Student: The target is a heavy-metal-associated domain-containing protein from Chitinophagaceae.

Its sequence is: MKYSIIALLLLFTVSVNAQFKSARLQALGLTCAMCSNSITKSLKTIPFIETIDVDLKNTSYDLKFKEGAEVDFDMIRKKVESAGFSVGALTVVADFKDLKVKNDALVKLGGQLFHFVGIKEQVLNGEQQLQIINKFFVPQKEVKKYQSLSKSEILKTEKAGAEGKGLGVDAAARVFNVTI

The starting binder is: SNEAEYEFLEDKAERLEDAKNEEELEMLFKLRPRVAQFIRDLKRSGASEELLRKAEKLQIIVNKQIKKAQ

Co-folded model of the target and the binder:
Amino acid sequence: MKYSIIALLLLFTVSVNAQFKSARLQALGLTCAMCSNSITKSLKTIPFIETIDVDLKNTSYDLKFKEGAEVDFDMIRKKVESAGFSVGALTVVADFKDLKVKNDALVKLGGQLFHFVGIKEQVLNGEQQLQIINKFFVPQKEVKKYQSLSKSEILKTEKAGAEGKGLGVDAAARVFNVTI
Amino acid sequence: SNEAEYEFLEDKAERLEDAKNEEELEMLFKLRPRVAQFIRDLKRSGASEELLRKAEKLQIIVNKQIKKAQ
């Protein structure tokens, strides 16, 4: 009984270390102003999004996330795709407490896995912008840029693979490739 | 512009080159008629023969991707 309460409390502490606050979404394939309403309507069905501010001129969307919500980046991508468009860029604002990272670092943040690509060794503290560079989150012609900056197979597989062993995660676990 | 629409369709086809799952196959099936409609629009607007040829080549590529994924 006592250990069940302690286990439940420990689960609640995991999500505090990496809070995702907002994102900027750039969409591709918009040929008319009425089409932006379709993306906005699709994005409004996402439960962890609090507000959406649209910039029609730049075909971009400023997304604010609900406080404490578990953010699903693949859901954002899927809603853009279901509206008939593509993600051109997704840049997420996350809040860090003294996280040391280097190029090709694989880290666990808020229950999700992140592979850092094309960065110098640094300490992330406070609000930082992370661009997601997975397949379907960037134009294909930009993929070569990032492939030259990484020695890890995770960039292509988007899965933890053998490198997940040190983190105690399944080799099939989903990984988001990010750059700063 | 017609060039921007071509580049969008080409990029989408390239992202789907190795389609493996049901979602990616659905995206390919939706892309095929969109490319066909784009070709019809280019013919109606009198677009350059170079752009029309590129669009028709893209249609062949998308059809091959669908056959490969099946």

Tutor: All structures and binding effects here are predicted by computation, not measured in a laboratory.

Student: What happens with histidine in place of the binder's Asp11 and serine in place of Glu14?

Tutor: The predicted effect is negative. Asp11 lies against the target's Pro139 and hydrogen-bonds to its Gln140 backbone. Histidine keeps Pro139 and reaches Leu28 but loses that bond, while the short serine only grazes Gln140. Both mutations loosen the hold on Gln140, a plausible cause. The starting design remains the running best.

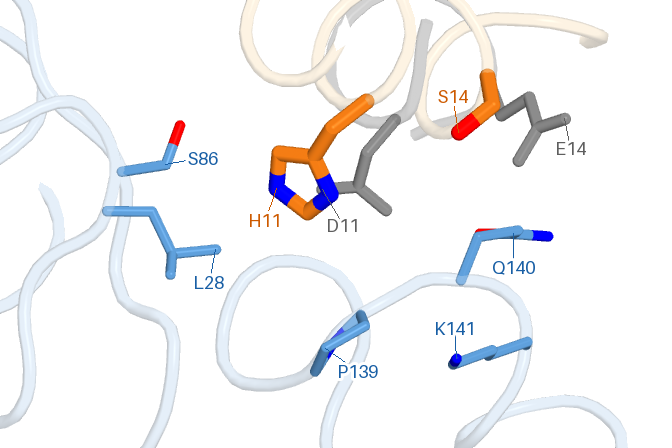
Histidine in place of Asp11 and serine in place of Glu14 near the target's Pro139 and Gln140, with old side chains gray, new ones orange and target residues blue. Here and below, any dashes link polar atoms that lie close in one sampled model; a bond that most other predictions lack is treated as absent in the text.

Student: What about serine in place of Phe8, isoleucine in place of Leu16 and serine in place of Arg34?

Tutor: The predicted effect is strongly negative. Phe8 covers the target's Leu28, Gly29 and Phe85, a largely nonpolar patch that serine is probably too small to fill. Ser34 loses arginine's hydrogen bond to the target's Gly84 backbone, and the binder's Lys12 loses its original partners. Ile16 still meets the target's Phe136.

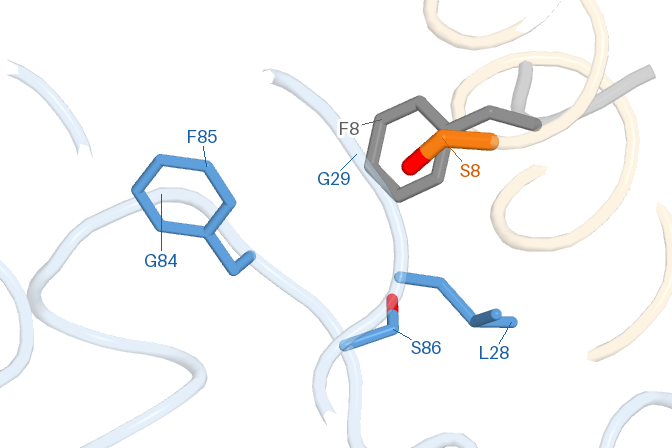
Serine in place of Phe8, by the target's Leu28, Gly29 and Phe85.

Student: And tyrosine in place of Glu5, with methionine in place of Arg34?

Tutor: Here the predicted effect is positive. Glu5 hardly reaches the target's Thr31, whereas tyrosine rests against both Gly29 and Thr31, and the binder's Phe8 adds contact with Ser86. Met34 gives up the bond to Gly84. Broader packing may outweigh that loss, though neither mutation is tested alone. Both enter the running best.

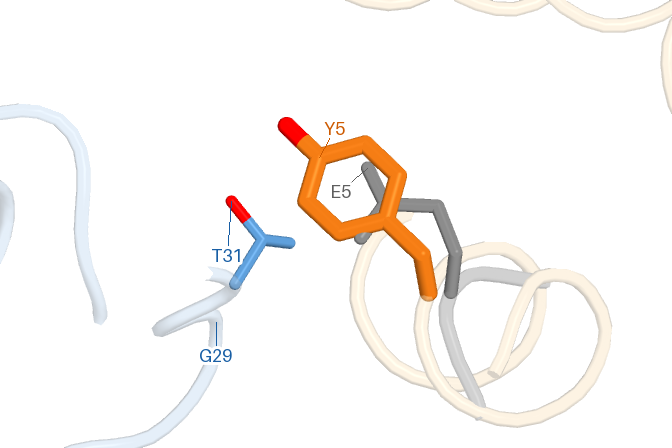
Tyrosine in place of Glu5, beside the target's Gly29 and Thr31.

Student: From there, what about threonine in place of Glu14, valine in place of Arg15 and leucine in place of Glu24?

Tutor: The step has a large negative predicted effect. Arg15 hydrogen-bonds to the target's backbone at Val87, Phe136 and Val138, and its own backbone bonds to Lys135. Valine, with no polar side chain, only packs against Lys135 and Phe136. Thr14 and Leu24 keep their positions' contacts, so the lost bonds are the likeliest cause.

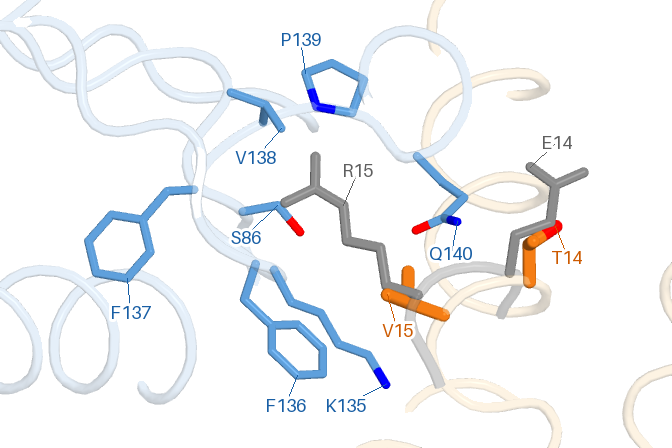
Valine in place of Arg15 and threonine in place of Glu14, along the target's Lys135 to Gln140.

Student: What does lysine in place of Asn63 do, alongside leucine in place of Gln65?

Tutor: The predicted effect is neutral. Both sit on the binder's third helix, without lasting target contact before or after. The running best stands.

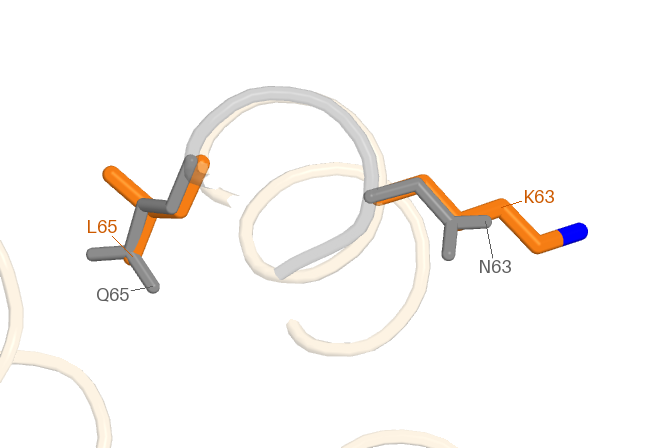
Lysine in place of Asn63 and leucine in place of Gln65, with no target residue close enough to draw.

Student: How about histidine in place of Tyr5 and serine in place of Asp11?

Tutor: This pair's predicted effect is sharply negative. His5 trades the target's Gly29 and Thr31 for Leu30, and Ser11 lets go of Pro139 and Gln140. The binder's Arg15 also loses its bonds to Lys135 and Phe136, suggesting that the first helix is less well seated.

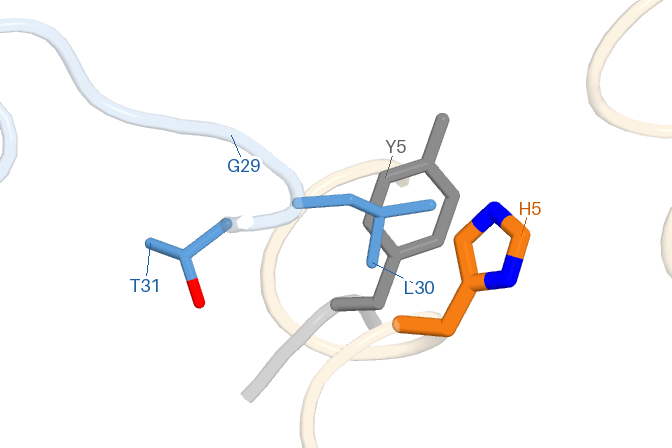
Histidine in place of Tyr5, near the target's Gly29, Leu30 and Thr31.

Student: Suppose we put tyrosine in place of Phe29, lysine in place of Asn63 and leucine in place of Gln65?

Tutor: The predicted effect is negligible. Position 29, on the binder's second helix, holds no steady target contact with either ring, and the other two stay off the interface. None is carried forward.

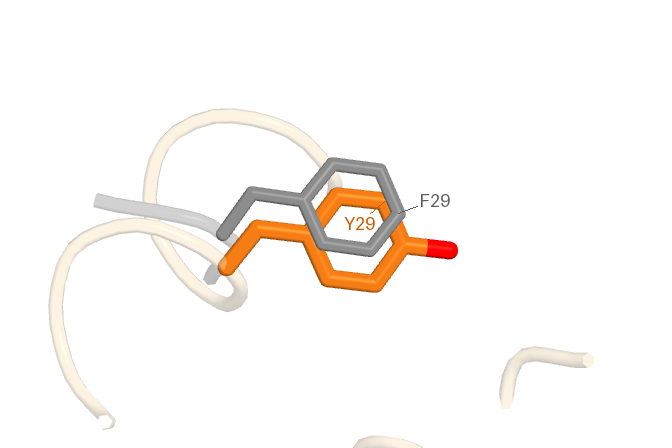
Tyrosine in place of Phe29, with no target residue in drawing range.

Student: What about valine in place of Tyr5, arginine in place of Lys12 and aspartate in place of Glu24?

Tutor: Their predicted effect is heavily negative. Lys12 forms a salt bridge with the target's Glu81 and hydrogen-bonds to Ser86 and the Phe85 backbone. Arginine keeps the charge and bonds to the Glu81 and Phe85 backbones, but loses the bridge and the Ser86 bond, so shape seems to matter too. Val5 shifts to the target's Leu30 and the shorter Asp24 leaves Phe136; either may contribute.

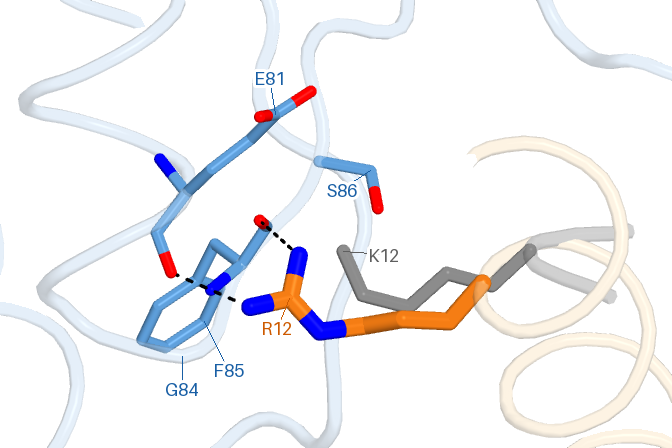
Arginine in place of Lys12, among the target's Glu81, Phe85 and Ser86.

Student: And histidine in place of Lys12, with leucine in place of Glu14?

Tutor: The predicted effect is markedly negative. Shorter and mostly uncharged, histidine retains only the bond to the target's Ser86, and the binder's Met27 slips off Phe136. Leu14 still touches Gln140, which points toward position 12 as the trouble.

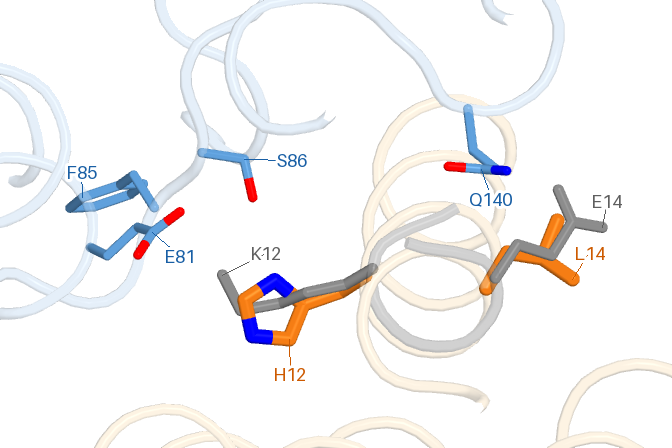
Histidine in place of Lys12 and leucine in place of Glu14, with the target's Glu81, Ser86 and Gln140.

Student: What comes of leucine in place of Tyr5, asparagine in place of Asp11 and histidine in place of Glu23?

Tutor: A large negative predicted effect. No reliable binding arrangement emerges, so the new contacts are unknown. The mutations remove the ring at position 5, the charge at 11 and the acid that pairs with the target's Arg77, but their shares cannot be separated.

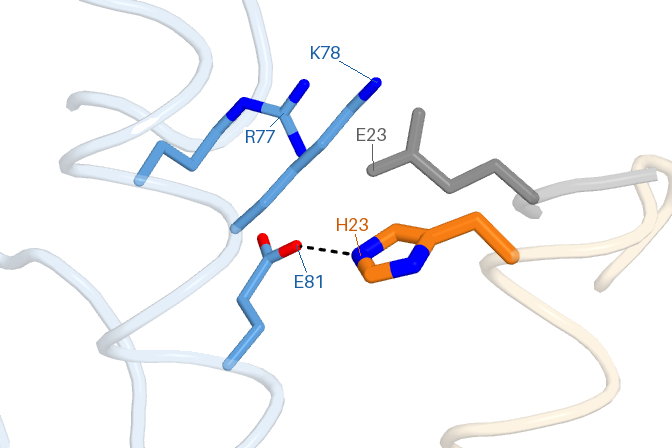
Histidine in place of Glu23, near the target's Arg77, Lys78 and Glu81.

Student: What about leucine in place of Lys12 and lysine in place of Leu16?

Tutor: The predicted effect is strongly negative. Leucine cannot make Lys12's polar bonds and holds no stable contact. Lys16 does bridge to the target's Glu81, but it abandons Phe136 and brings positive charge near Arg77. Relocating the bridge apparently cannot replace the original arrangement.

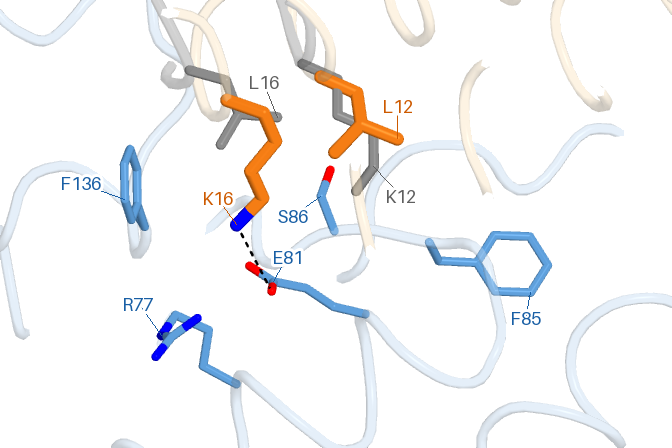
Leucine in place of Lys12 and lysine in place of Leu16, with the target's Arg77, Glu81 and Phe136.

Student: And tryptophan in place of Met27, with histidine in place of Lys30?

Tutor: This step's predicted effect is negative. Flexible Met27 touches the target's Glu81 and Phe136, while tryptophan keeps only Glu81. The binder's Leu16 also loses Phe136, so the bulky ring may disturb packing there. Neither residue at position 30 engages the target steadily.

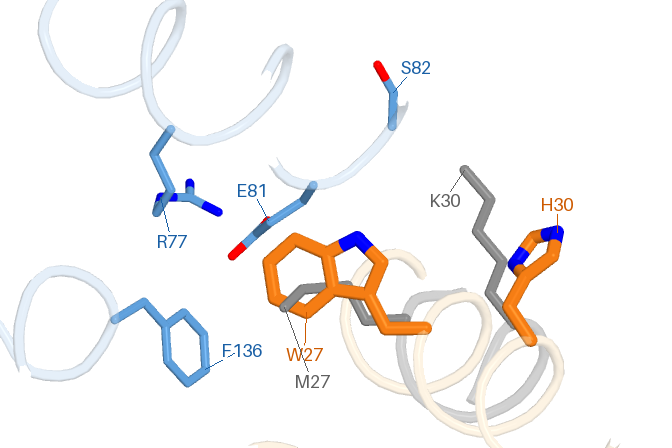
Tryptophan in place of Met27 and histidine in place of Lys30, near the target's Glu81, Ser82 and Phe136.

Student: How does glutamate in place of Arg15 fare, with arginine in place of Met27?

Tutor: The predicted effect is severely negative. Glu15 touches the target's Phe136 and Gln140 but cannot donate hydrogen bonds to backbone carbonyls as arginine does. Arg27 keeps methionine's packing and bridges to Glu81, yet sits near the like-charged Arg77. As with valine at 15, the missing bonds probably matter.

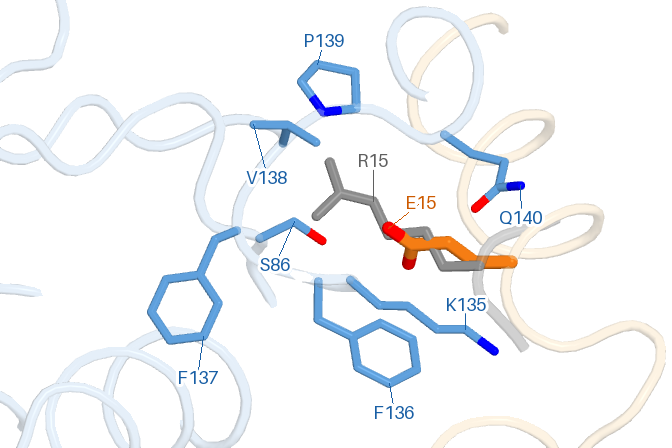
Glutamate in place of Arg15, beside the target's Phe136, Val138 and Gln140.

Student: What about glutamate in place of Lys12, phenylalanine in place of Glu23 and isoleucine in place of Met34?

Tutor: The predicted effect is large and negative, and the modelled complex is too uncertain to read contacts from. In the old arrangement, Glu12 would face the target's like-charged Glu81, and Phe23 could not pair with Arg77. Losing both salt bridges is a reasonable guess at the cause.

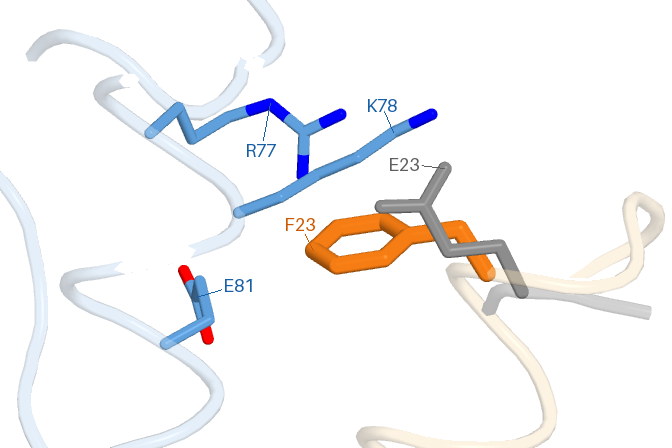
Phenylalanine in place of Glu23, laid onto the earlier design's pose near the target's Arg77, Lys78 and Glu81.

Student: And tyrosine in place of Phe29, glutamate in place of Pro33 and leucine in place of Gln65?

Tutor: The predicted effect is positive, though none of the three steadily touches the target. The binder's Glu24 gains a salt bridge to Lys135 and its Lys30 bonds to the Ser82 backbone, while Tyr5 loses Gly29 and Arg15 loses Lys135. Tyr29 and Leu65 appeared in a neutral step, so removing proline may help by steadying the second helix, but no variant isolates that. All three join the running best.

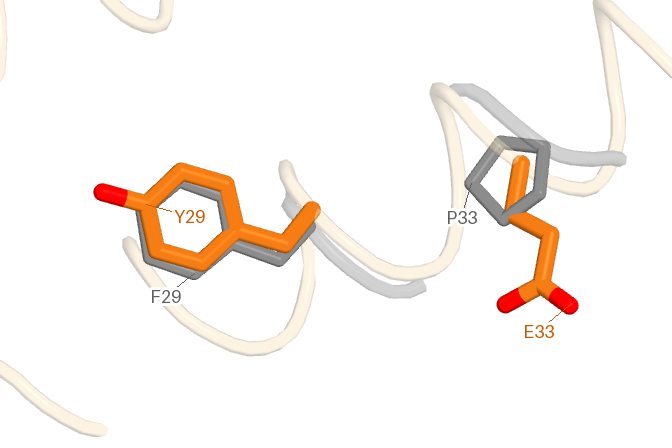
Tyrosine in place of Phe29 and glutamate in place of Pro33, with no target residue near enough to show.

Student: Which design is best overall?

Tutor: This one, carrying Tyr5, Tyr29, Glu33, Met34 and Leu65. It is predicted to bind far better than the start, with a confidently modelled interface.

Its sequence is: SNEAYYEFLEDKAERLEDAKNEEELEMLYKLREMVAQFIRDLKRSGASEELLRKAEKLQIIVNKLIKKAQ

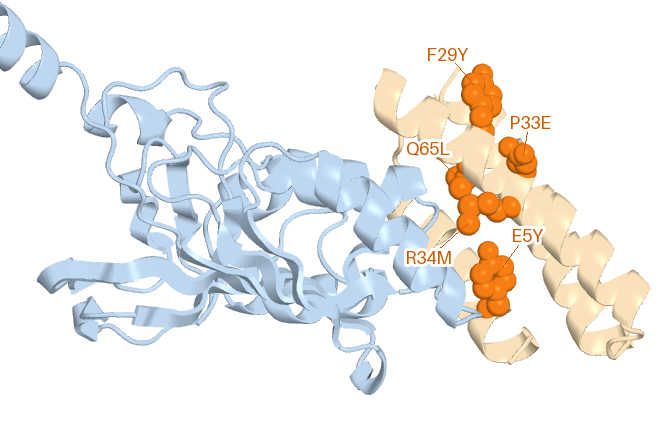
The whole final complex, target pale blue and binder pale orange, with side chains that differ from the start as orange spheres.

Student: So what does this target want from a binder?

Tutor: With the caveat that the mutations all come in groups, the predictions favor aromatic rings on the first helix: Tyr5 by the target's Thr31, and Phe8 over Leu28, Gly29 and Phe85. They favor Lys12 for the target's Glu81, Phe85 and Ser86, Arg15 for its Val87 and Phe136 backbone, and Asp11 and Glu14 by Gln140.

The binder's Leu16 and Met27 supply moderate-sized nonpolar packing on Phe136. On the second helix, Glu23 and Glu24 pair with the target's Arg77 and Lys135, Lys30 bonds to the Glu81 and Ser82 backbone, and a helix-friendly residue at 33 may help.

The predictions disfavor replacing Lys12 or Arg15, shrinking the rings at 5 and 8, removing the acids at 11 and 23, adding bulk at 27, and placing positive charge near the target's Arg77.